# Side-chain replacements in a nanobody against dephospho-CoA kinase

The target is dephospho-CoA kinase from Vibrio vulnificus, the enzyme that completes coenzyme A synthesis. The site spans helices, strands and connecting loops, offering exposed backbone groups, charged side chains and nonpolar patches.

Target sequence: MALVIGLTGGIASGKTTVANLFQQHFAIDIVDADIVARQVVAPGSAGLAAIVDHFGADILTREGELDRGQLRQRIFAHAEEKQWLNALLHPMIRRKMIEDLAQVSSPYALLVVPLLVENQLQTLCDRVLVVDVEEKTQLQRTMDRDGVDEQQVRAILKAQASRHERLALADDVIKNESKDQDLLQQITDLHQKYLAMSKQNR

Starting nanobody, 118 residues: EVQLVESGGGLVQAGGSLRLSCAASGFTFSFYKEGWYRQAPGKQRVVVASIFSNGVTVYPDSVKGRFTISRDNAKNTVYLQMNSLKPEDTAVYYCAKKALLGRGKNHWGQGTQVTVSS

Co-folded model of the target and the binder:
Amino acid sequence: MALVIGLTGGIASGKTTVANLFQQHFAIDIVDADIVARQVVAPGSAGLAAIVDHFGADILTREGELDRGQLRQRIFAHAEEKQWLNALLHPMIRRKMIEDLAQVSSPYALLVVPLLVENQLQTLCDRVLVVDVEEKTQLQRTMDRDGVDEQQVRAILKAQASRHERLALADDVIKNESKDQDLLQQITDLHQKYLAMSKQNR
Amino acid sequence: EVQLVESGGGLVQAGGSLRLSCAASGFTFSFYKEGWYRQAPGKQRVVVASIFSNGVTVYPDSVKGRFTISRDNAKNTVYLQMNSLKPEDTAVYYCAKKALLGRGKNHWGQGTQVTVSS
């Protein structure tokens, strides 16, 4: 199995931009945890079948897809239903990520996980790469991007791991604080390191 | 075999300075984050400085502005410059290499004693 680089960062850190640059410039395969989470409950999946068995067919849209809005309403303020759903899906998502990582053809792979620290997914990774910005940069970028107020953004930040917690777990860091911090150069340097590491015996 | 050897500890008066060194061998030093930790008597070992391979540094508030970590990849050495030392900085100081996940234990040096008298 290829060397696995867990890529994470806080809201508005630019982790998607970093992932795309790795893919575009160096042809590195990406396994994206958000995409996997959607796939395990796609039409025809065992995940969707189990959700329908538990909540009934009213959880589906007319097109036969999971109605995520209705699911959110059904589990709102119902901790037991939320726990049931997480206990169903987390093993399926983990298994699918492992399966997808086994199929990569690049010398190493990125596992893109927005909530890597919070969900303790570092155990799937050989190294953790953090895209890092200061909290005030996250705040300003999120307000500008989403048109939301500071209170809403601070609630999001409070629900995520702190910058300190992410950096403590990190093996490598990319700074994305300003445009003067050349992302492509940092990515190129990391690419050379990860290539060298991928050639070493495990 | 991974080896980390600390040096530069000693007795110093409050307000003084010390520079610790850690010589590393047995791995590709330039690939890894390095850290300095300390352990006071009866306390758990805690991080006081980290430096990533690209030079980014991280410090807890207790030492920020007083301690500086640096590295010399050509010499496989990590340093800790400690200024404005206080009696509460008295501890055994260790350098460490974090293990890869699923690849064994963290590697520690033998430690070097730093004692700050009032």

All structures and binding outcomes here are computed, not measured. Numbering runs sequentially along each chain and follows no antibody scheme.

The nanobody meets the site with its three binding loops, CDR1, CDR2 and CDR3. Every replacement is in the binder, and each design is built on and compared with the reference, the best design so far. The starting sequence is the first reference.

## Asn54Gly

True or false: Asn54Gly strengthens predicted binding to the target.

False; it becomes far weaker. In CDR2, Asn54 hydrogen-bonds to the backbone of target Val173. Glycine has no side chain to make that bond and may also loosen the loop. The variant has no reliably modelled pose, so both explanations are inferences.

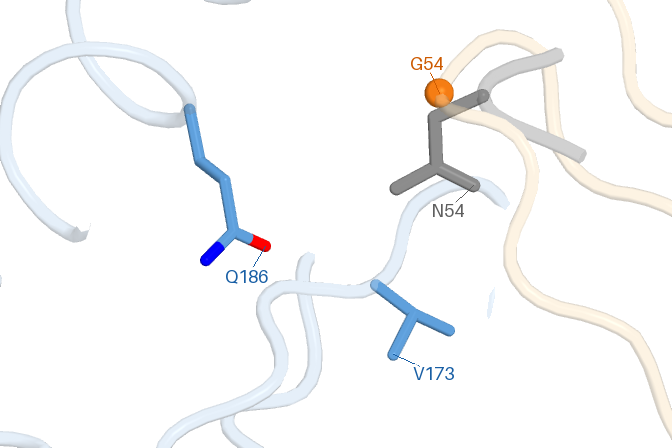
Asn54Gly near target Val173 and Gln186, with the old side chain in gray, the new residue in orange and the target's residues in blue. Here and below, any dashes link polar atoms that lie close in one sampled model; only those that persist from model to model count as bonds in the text.

## Phe31Glu

Will Phe31Glu let the binder engage the target more strongly?

No, predicted engagement is much weaker. Phe31 in CDR1 rests against target Lys193 and Met197, while its backbone hydrogen-bonds to target Arg127 and Lys193. Glutamate could in principle pair with lysine, but no dependable complex emerges. The patch probably prefers a broad nonpolar ring.

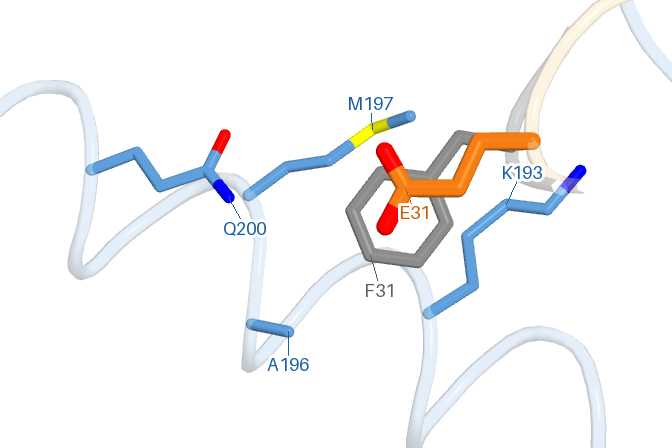
Phe31Glu beside target Lys193, Ala196, Met197 and Gln200.

## Phe52Trp

How would you characterise the impact of Phe52Trp on the bound state?

The modelled bound state is destabilised. Phe52 in CDR2 lies against target Leu167, Ala170, Asp171, Asp172 and Val173. Tryptophan adds a hydrogen bond to the Ala170 backbone but gives up Asp171, and binder Val56 loses touch with target Val173. The larger ring may crowd its neighbours.

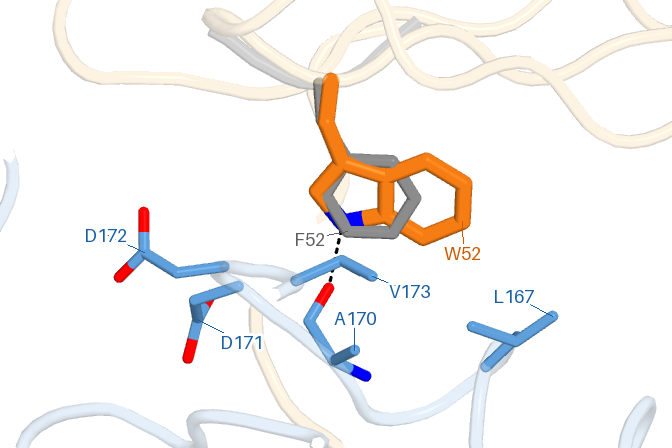
Phe52Trp among target Leu167, Ala170, Asp171, Asp172 and Val173.

## Phe52Ile/Asn54Met

Is binding lower or higher after Phe52Ile/Asn54Met?

Far lower, by prediction. Isoleucine removes the ring lying across the patch around target Ala170, and methionine cannot reproduce asparagine's bond to the target Val173 backbone. The binder cannot be placed with confidence, and the share of each replacement is unknown.

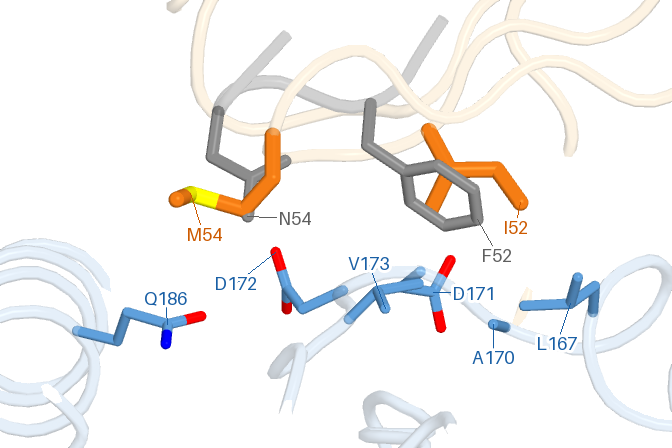
Phe52Ile/Asn54Met with target Leu167, Ala170, Val173 and Gln186.

## Leu100Pro/Arg103Trp

True or false: the Leu100Pro/Arg103Trp variant binds less tightly than the reference does.

False; it is predicted to bind more tightly and becomes the reference. In CDR3, Leu100 only grazes target Asp126 and Arg127, and proline grazes these plus Asp171. Arg103 brushes target Asp126, whereas tryptophan finds no lasting partner. Binder Leu101 gains packing against target Val128. Proline may help set the loop's shape, but neither replacement can be credited alone.

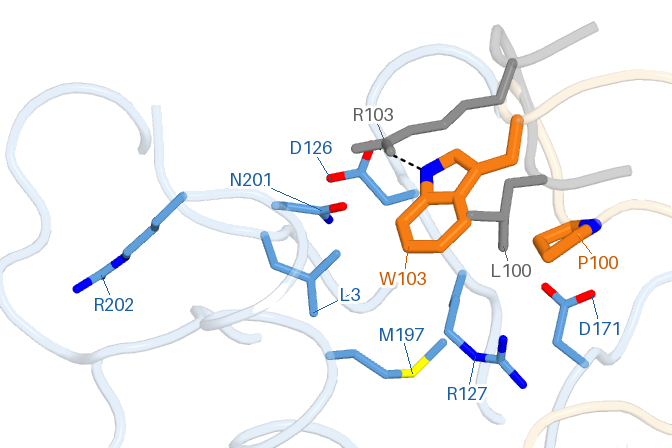
Leu100Pro/Arg103Trp with target Asp126, Arg127, Asp171 and Met197.

## Phe52Met/Leu101Ser

Would Phe52Met/Leu101Ser hurt the binder's grip on the target?

Yes, predicted binding weakens sharply. Flexible methionine replaces the ring beside target Leu167 and Val173, while small, polar serine replaces a leucine touching target Gln122 and Val128. Either change could cost packing, but there is no trustworthy pose to inspect.

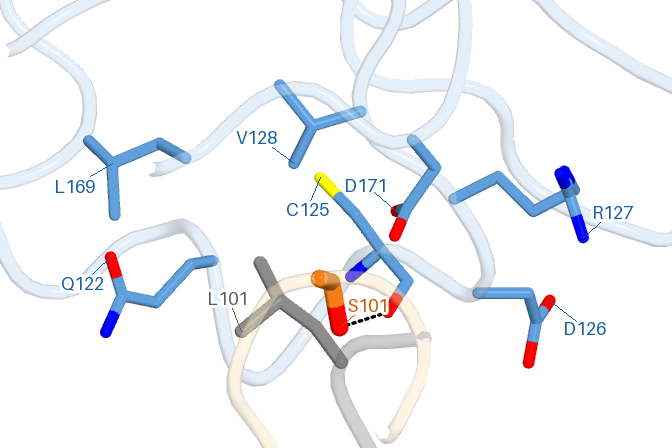
Leu101Ser with target Gln122, Asp126, Val128 and Asp171.

## Phe52Thr

True or false: Phe52Thr strengthens binding to the target.

False; computed binding is much weaker. Of the ring's target partners, threonine keeps only Asp171. Binder Ser53 gains a hydrogen bond to target Asp172, but binder Phe31 and Lys33 lose theirs to target Lys193 and Leu167, respectively, and binder Val56 leaves target Lys175. A small polar residue here seems to unsettle the surrounding interface.

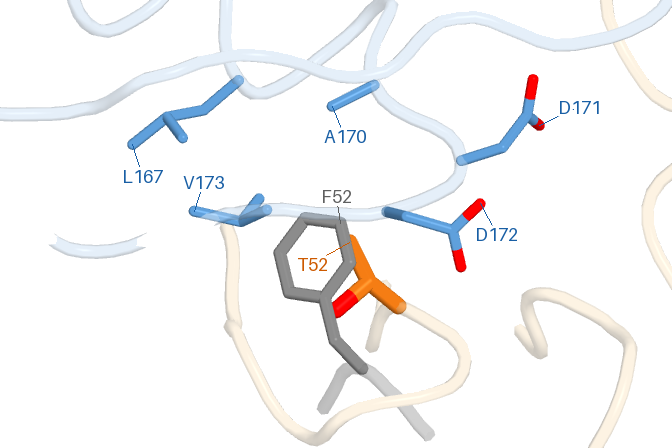
Phe52Thr facing target Leu167 and Ala170 through Val173.

## Phe52His/Pro100Leu

Will Phe52His/Pro100Leu let the binder engage the target more strongly?

No, it is expected to engage far less strongly. Histidine offers a smaller, more polar ring to the patch around target Leu167 and Val173, and leucine removes proline's backbone restraint near target Asp126 and Arg127. No convincing pose is found, and the two effects cannot be separated.

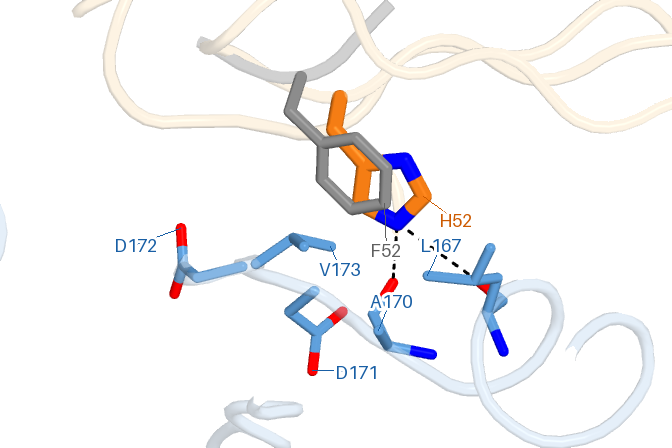
Phe52His with target Leu167, Ala170, Asp172 and Val173.

## Phe52Val

What does Phe52Val do to the bound state?

Its predicted stability is essentially unaltered, and the reference keeps Phe52. Valine retains only Val173 among the ring's target partners, and the binder Phe31 backbone loses its bond to target Lys193. However, binder Val56 now reaches target Leu167, which may compensate. Valine and threonine are similar in size, so their different outcomes suggest that nonpolar character matters here.

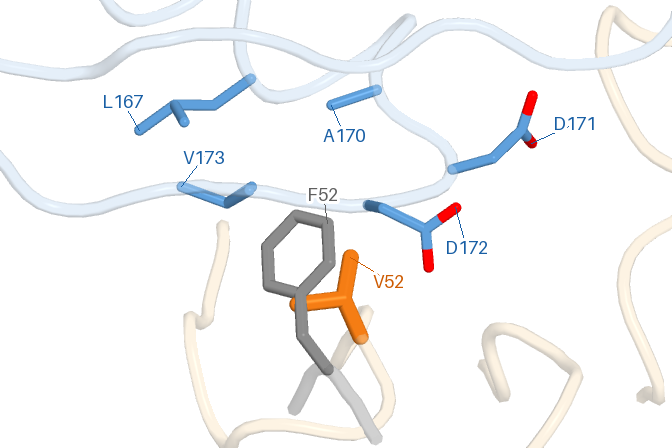
Phe52Val beside target Leu167, Asp171 and Val173.

## Pro100Leu/Trp103Tyr

Is binding lower or higher after Pro100Leu/Trp103Tyr?

Predicted binding is lower. Leucine settles against target Arg127 and Asp171, which proline only skims, and neither aromatic residue at binder position 103 holds a steady contact. The contacts do not explain the decline; losing proline's rigidity is one possibility.

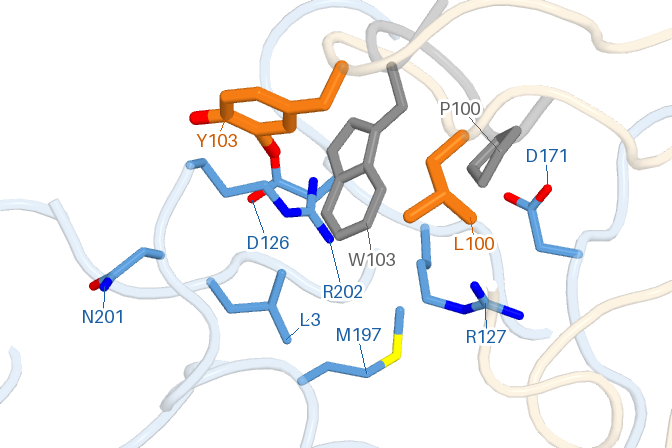
Pro100Leu/Trp103Tyr with target Asp126, Arg127, Asp171 and Met197.

## Leu101Gly

True or false: the Leu101Gly variant binds less tightly than the reference does.

False; modelled binding is tighter, and Gly101 is carried forward. Leucine's packing against target Gln122 and Val128 gives way to a hydrogen bond from the glycine backbone to target Asp171. Small and flexible, glycine probably lets the main chain of CDR3 approach this polar surface more closely.

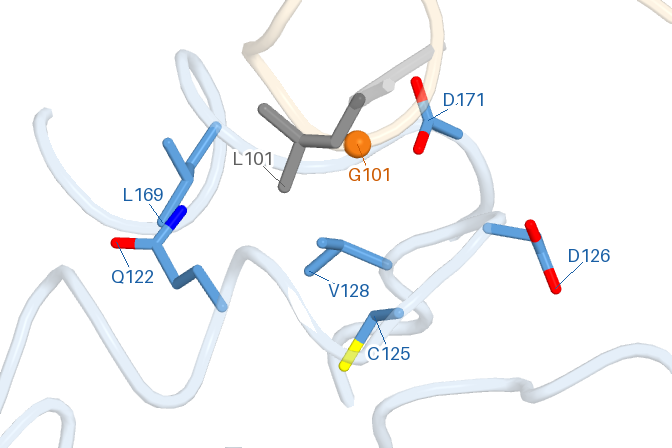
Leu101Gly among target Gln122, Asp126, Val128 and Asp171.

## Trp103Arg

Would Trp103Arg hurt the binder's grip on the target?

No, the predicted grip improves, making this design the reference. With Gly101 present, Trp103 leans on target Thr123. Arginine, the starting residue here, instead hydrogen-bonds to that threonine's backbone and forms a salt bridge with target Asp126. Binder Gly102 also gains a backbone-to-backbone bond with target Gln122. A long, positive side chain appears well matched to this acidic spot.

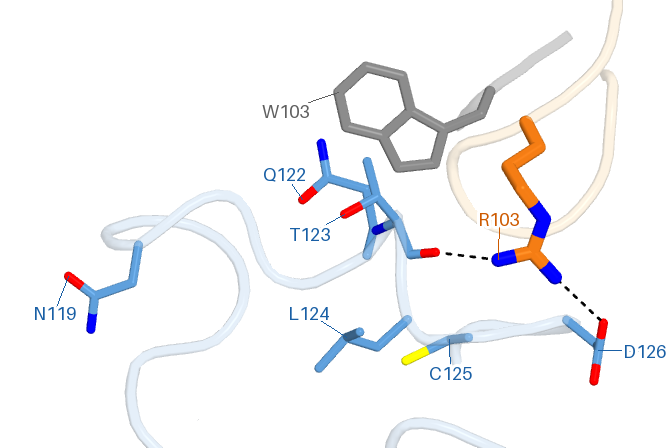
Trp103Arg near target Gln122, Thr123 and Asp126.

## Gly101Pro

True or false: Gly101Pro strengthens binding to the target.

False; binding is predicted to weaken. In the reference, the Gly101 backbone hydrogen-bonds to target Asp171 and to the backbone of target Asp126. Proline makes neither bond, plausibly because it is rigid and lacks an amide hydrogen, and sits against target Gln122 instead. Binder Arg103 gains packing with target Asp126, but binder Lys98 loses its contacts with target Leu169 and Asp171.

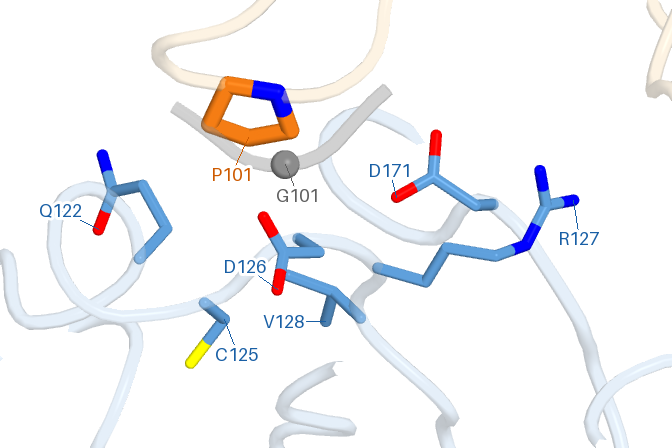
Gly101Pro with target Gln122, Asp126 and Asp171.

## Phe52Arg/Ser53His

Will Phe52Arg/Ser53His let the binder engage the target more strongly?

No, computed engagement falls steeply. Arginine brings charge to the place where phenylalanine meets target Leu167 and Val173, and bulky histidine replaces a serine hydrogen-bonded to target Lys193. Despite the nearby target aspartates, no reliable pose results. Either replacement could be responsible.

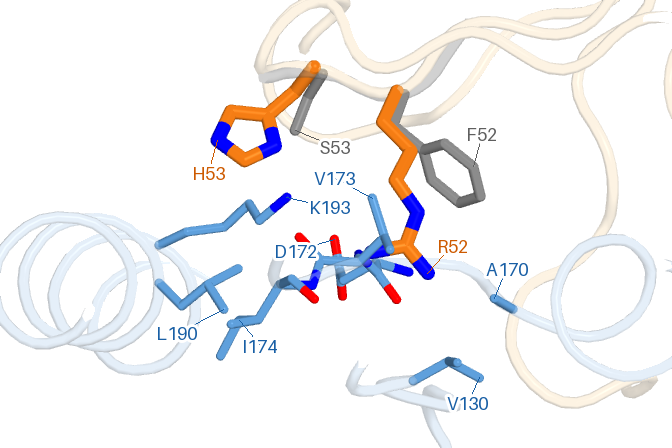
Phe52Arg/Ser53His laid onto the earlier design's pose, with target Ala170, Asp172, Val173 and Lys193.

## Phe52Asn

How would you characterise the effect of Phe52Asn on the bound state?

The modelled complex is greatly destabilised. Asparagine makes only glancing contact with the patch that phenylalanine covers. Binder Ser53 gains hydrogen bonds to target Asp171 and Asp172, but CDR1 residues Phe31, Tyr32 and Lys33 each lose an interaction, with target Lys193, Arg127 and Leu167 respectively. As with threonine, new polar bonds seem a poor exchange for nonpolar packing.

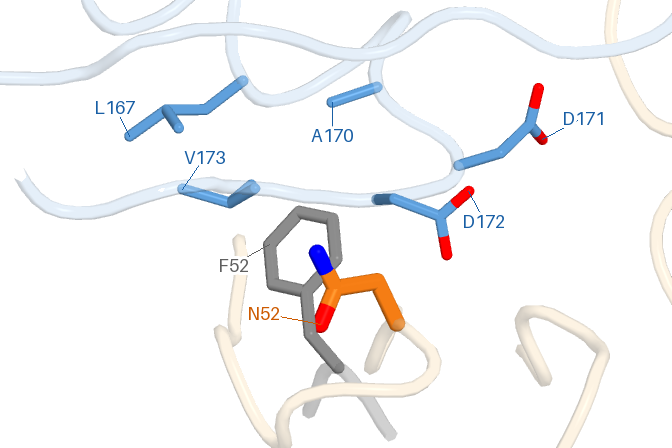
Phe52Asn beside target Leu167 and Ala170 through Val173.

## Pro100Ala

Is binding lower or higher after Pro100Ala?

Neither; the prediction is about the same, and Pro100 stays. Both residues lightly brush target Asp126, Arg127 and Asp171. Binder Lys98 loses its hydrogen bond and packing with target Leu169 and its salt bridge with target Asp171. This suggests that neither those contacts nor the proline ring is indispensable here.

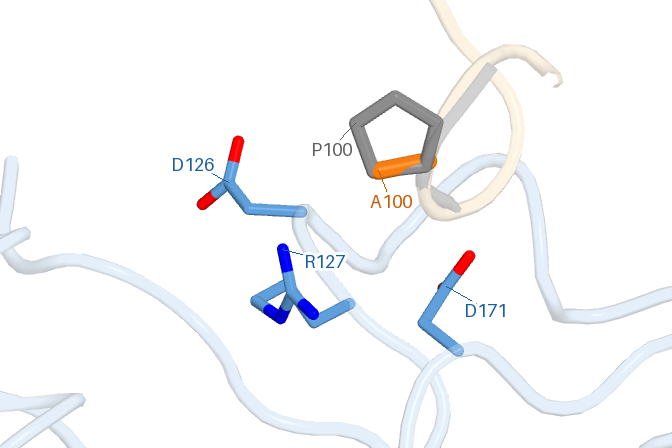
Pro100Ala near target Asp126, Arg127 and Asp171.

## Val56Gln/Gly102Thr

True or false: the Val56Gln/Gly102Thr variant binds less tightly than the reference does.

True, and by a wide predicted margin. Glutamine keeps valine's contacts with target Val173 and Lys175, while threonine trades glycine's backbone bond with target Gln122 for packing. Binder Tyr32 parts from target Arg127, and binder Lys98 from target Leu169. Branched threonine may distort CDR3, though a penalty from polar glutamine is also possible.

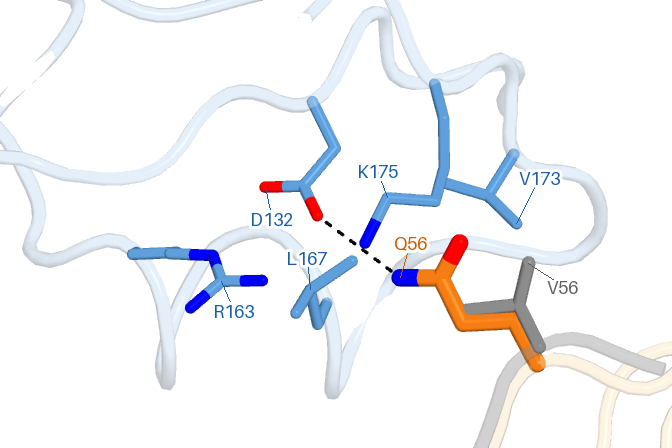
Val56Gln with target Leu167, Val173 and Lys175.

## Phe31Thr/Pro100His

Would Phe31Thr/Pro100His hurt the binder's grip on the target?

Yes, it is expected to weaken binding greatly. Threonine keeps the backbone bond to target Arg127 but loses phenylalanine's hold on target Lys193, Ala196 and Met197. Histidine makes more contact than proline, hydrogen-bonding to target Ala168 and Asp171 and touching Leu169, while binder Tyr32 and Lys98 lose contacts. The missing Phe31 ring is a plausible cause, though this pair does not isolate it.

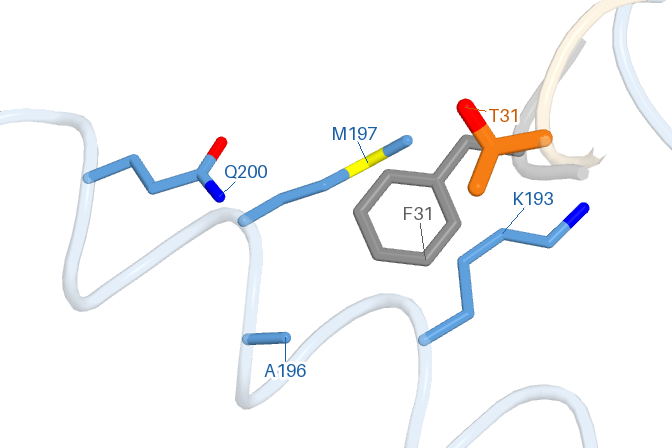
Phe31Thr beside target Lys193, Ala196, Met197 and Gln200.

## What this target wants from a binder

The best design overall carries Leu100Pro/Leu101Gly, with position 103 back at its starting arginine. It is predicted to bind far better than the start, and its interface is modelled with confidence.

Final sequence: EVQLVESGGGLVQAGGSLRLSCAASGFTFSFYKEGWYRQAPGKQRVVVASIFSNGVTVYPDSVKGRFTISRDNAKNTVYLQMNSLKPEDTAVYYCAKKAPGGRGKNHWGQGTQVTVSS

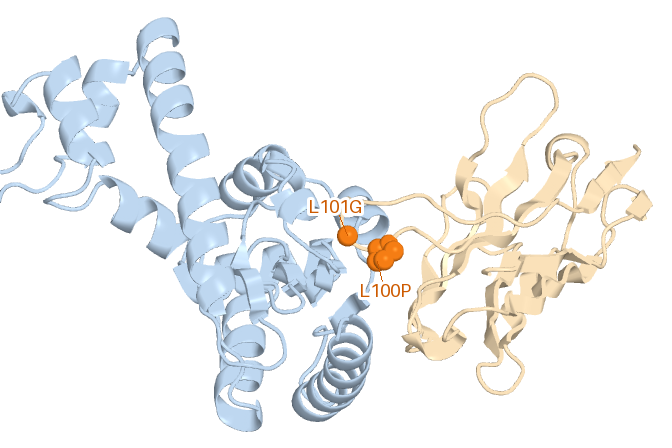
The whole final complex, with the target pale blue, the binder pale orange and the side chains that differ from the start as orange spheres.

In CDR1, the predictions favor a large nonpolar residue, Phe31, against target Lys193, Ala196 and Met197. In CDR2 they favor Asn54, which bonds to the target Val173 backbone, and a nonpolar residue at position 52, where phenylalanine and valine fare about equally. Binder Tyr32, Lys33, Ser53, Val56, Val58 and Lys98 also line the interface, but none is varied alone.

In CDR3, the predictions favor a close backbone approach through Gly101, and probably Gly102, with Arg103 pairing with target Asp126 once Gly101 is present. Position 100 accepts proline or alanine.

They disfavor glutamate at binder position 31, small polar residues or tryptophan at 52, glycine at 54 and proline at 101. An added hydrogen bond is no guarantee of better predicted binding, especially when neighbouring contacts are lost.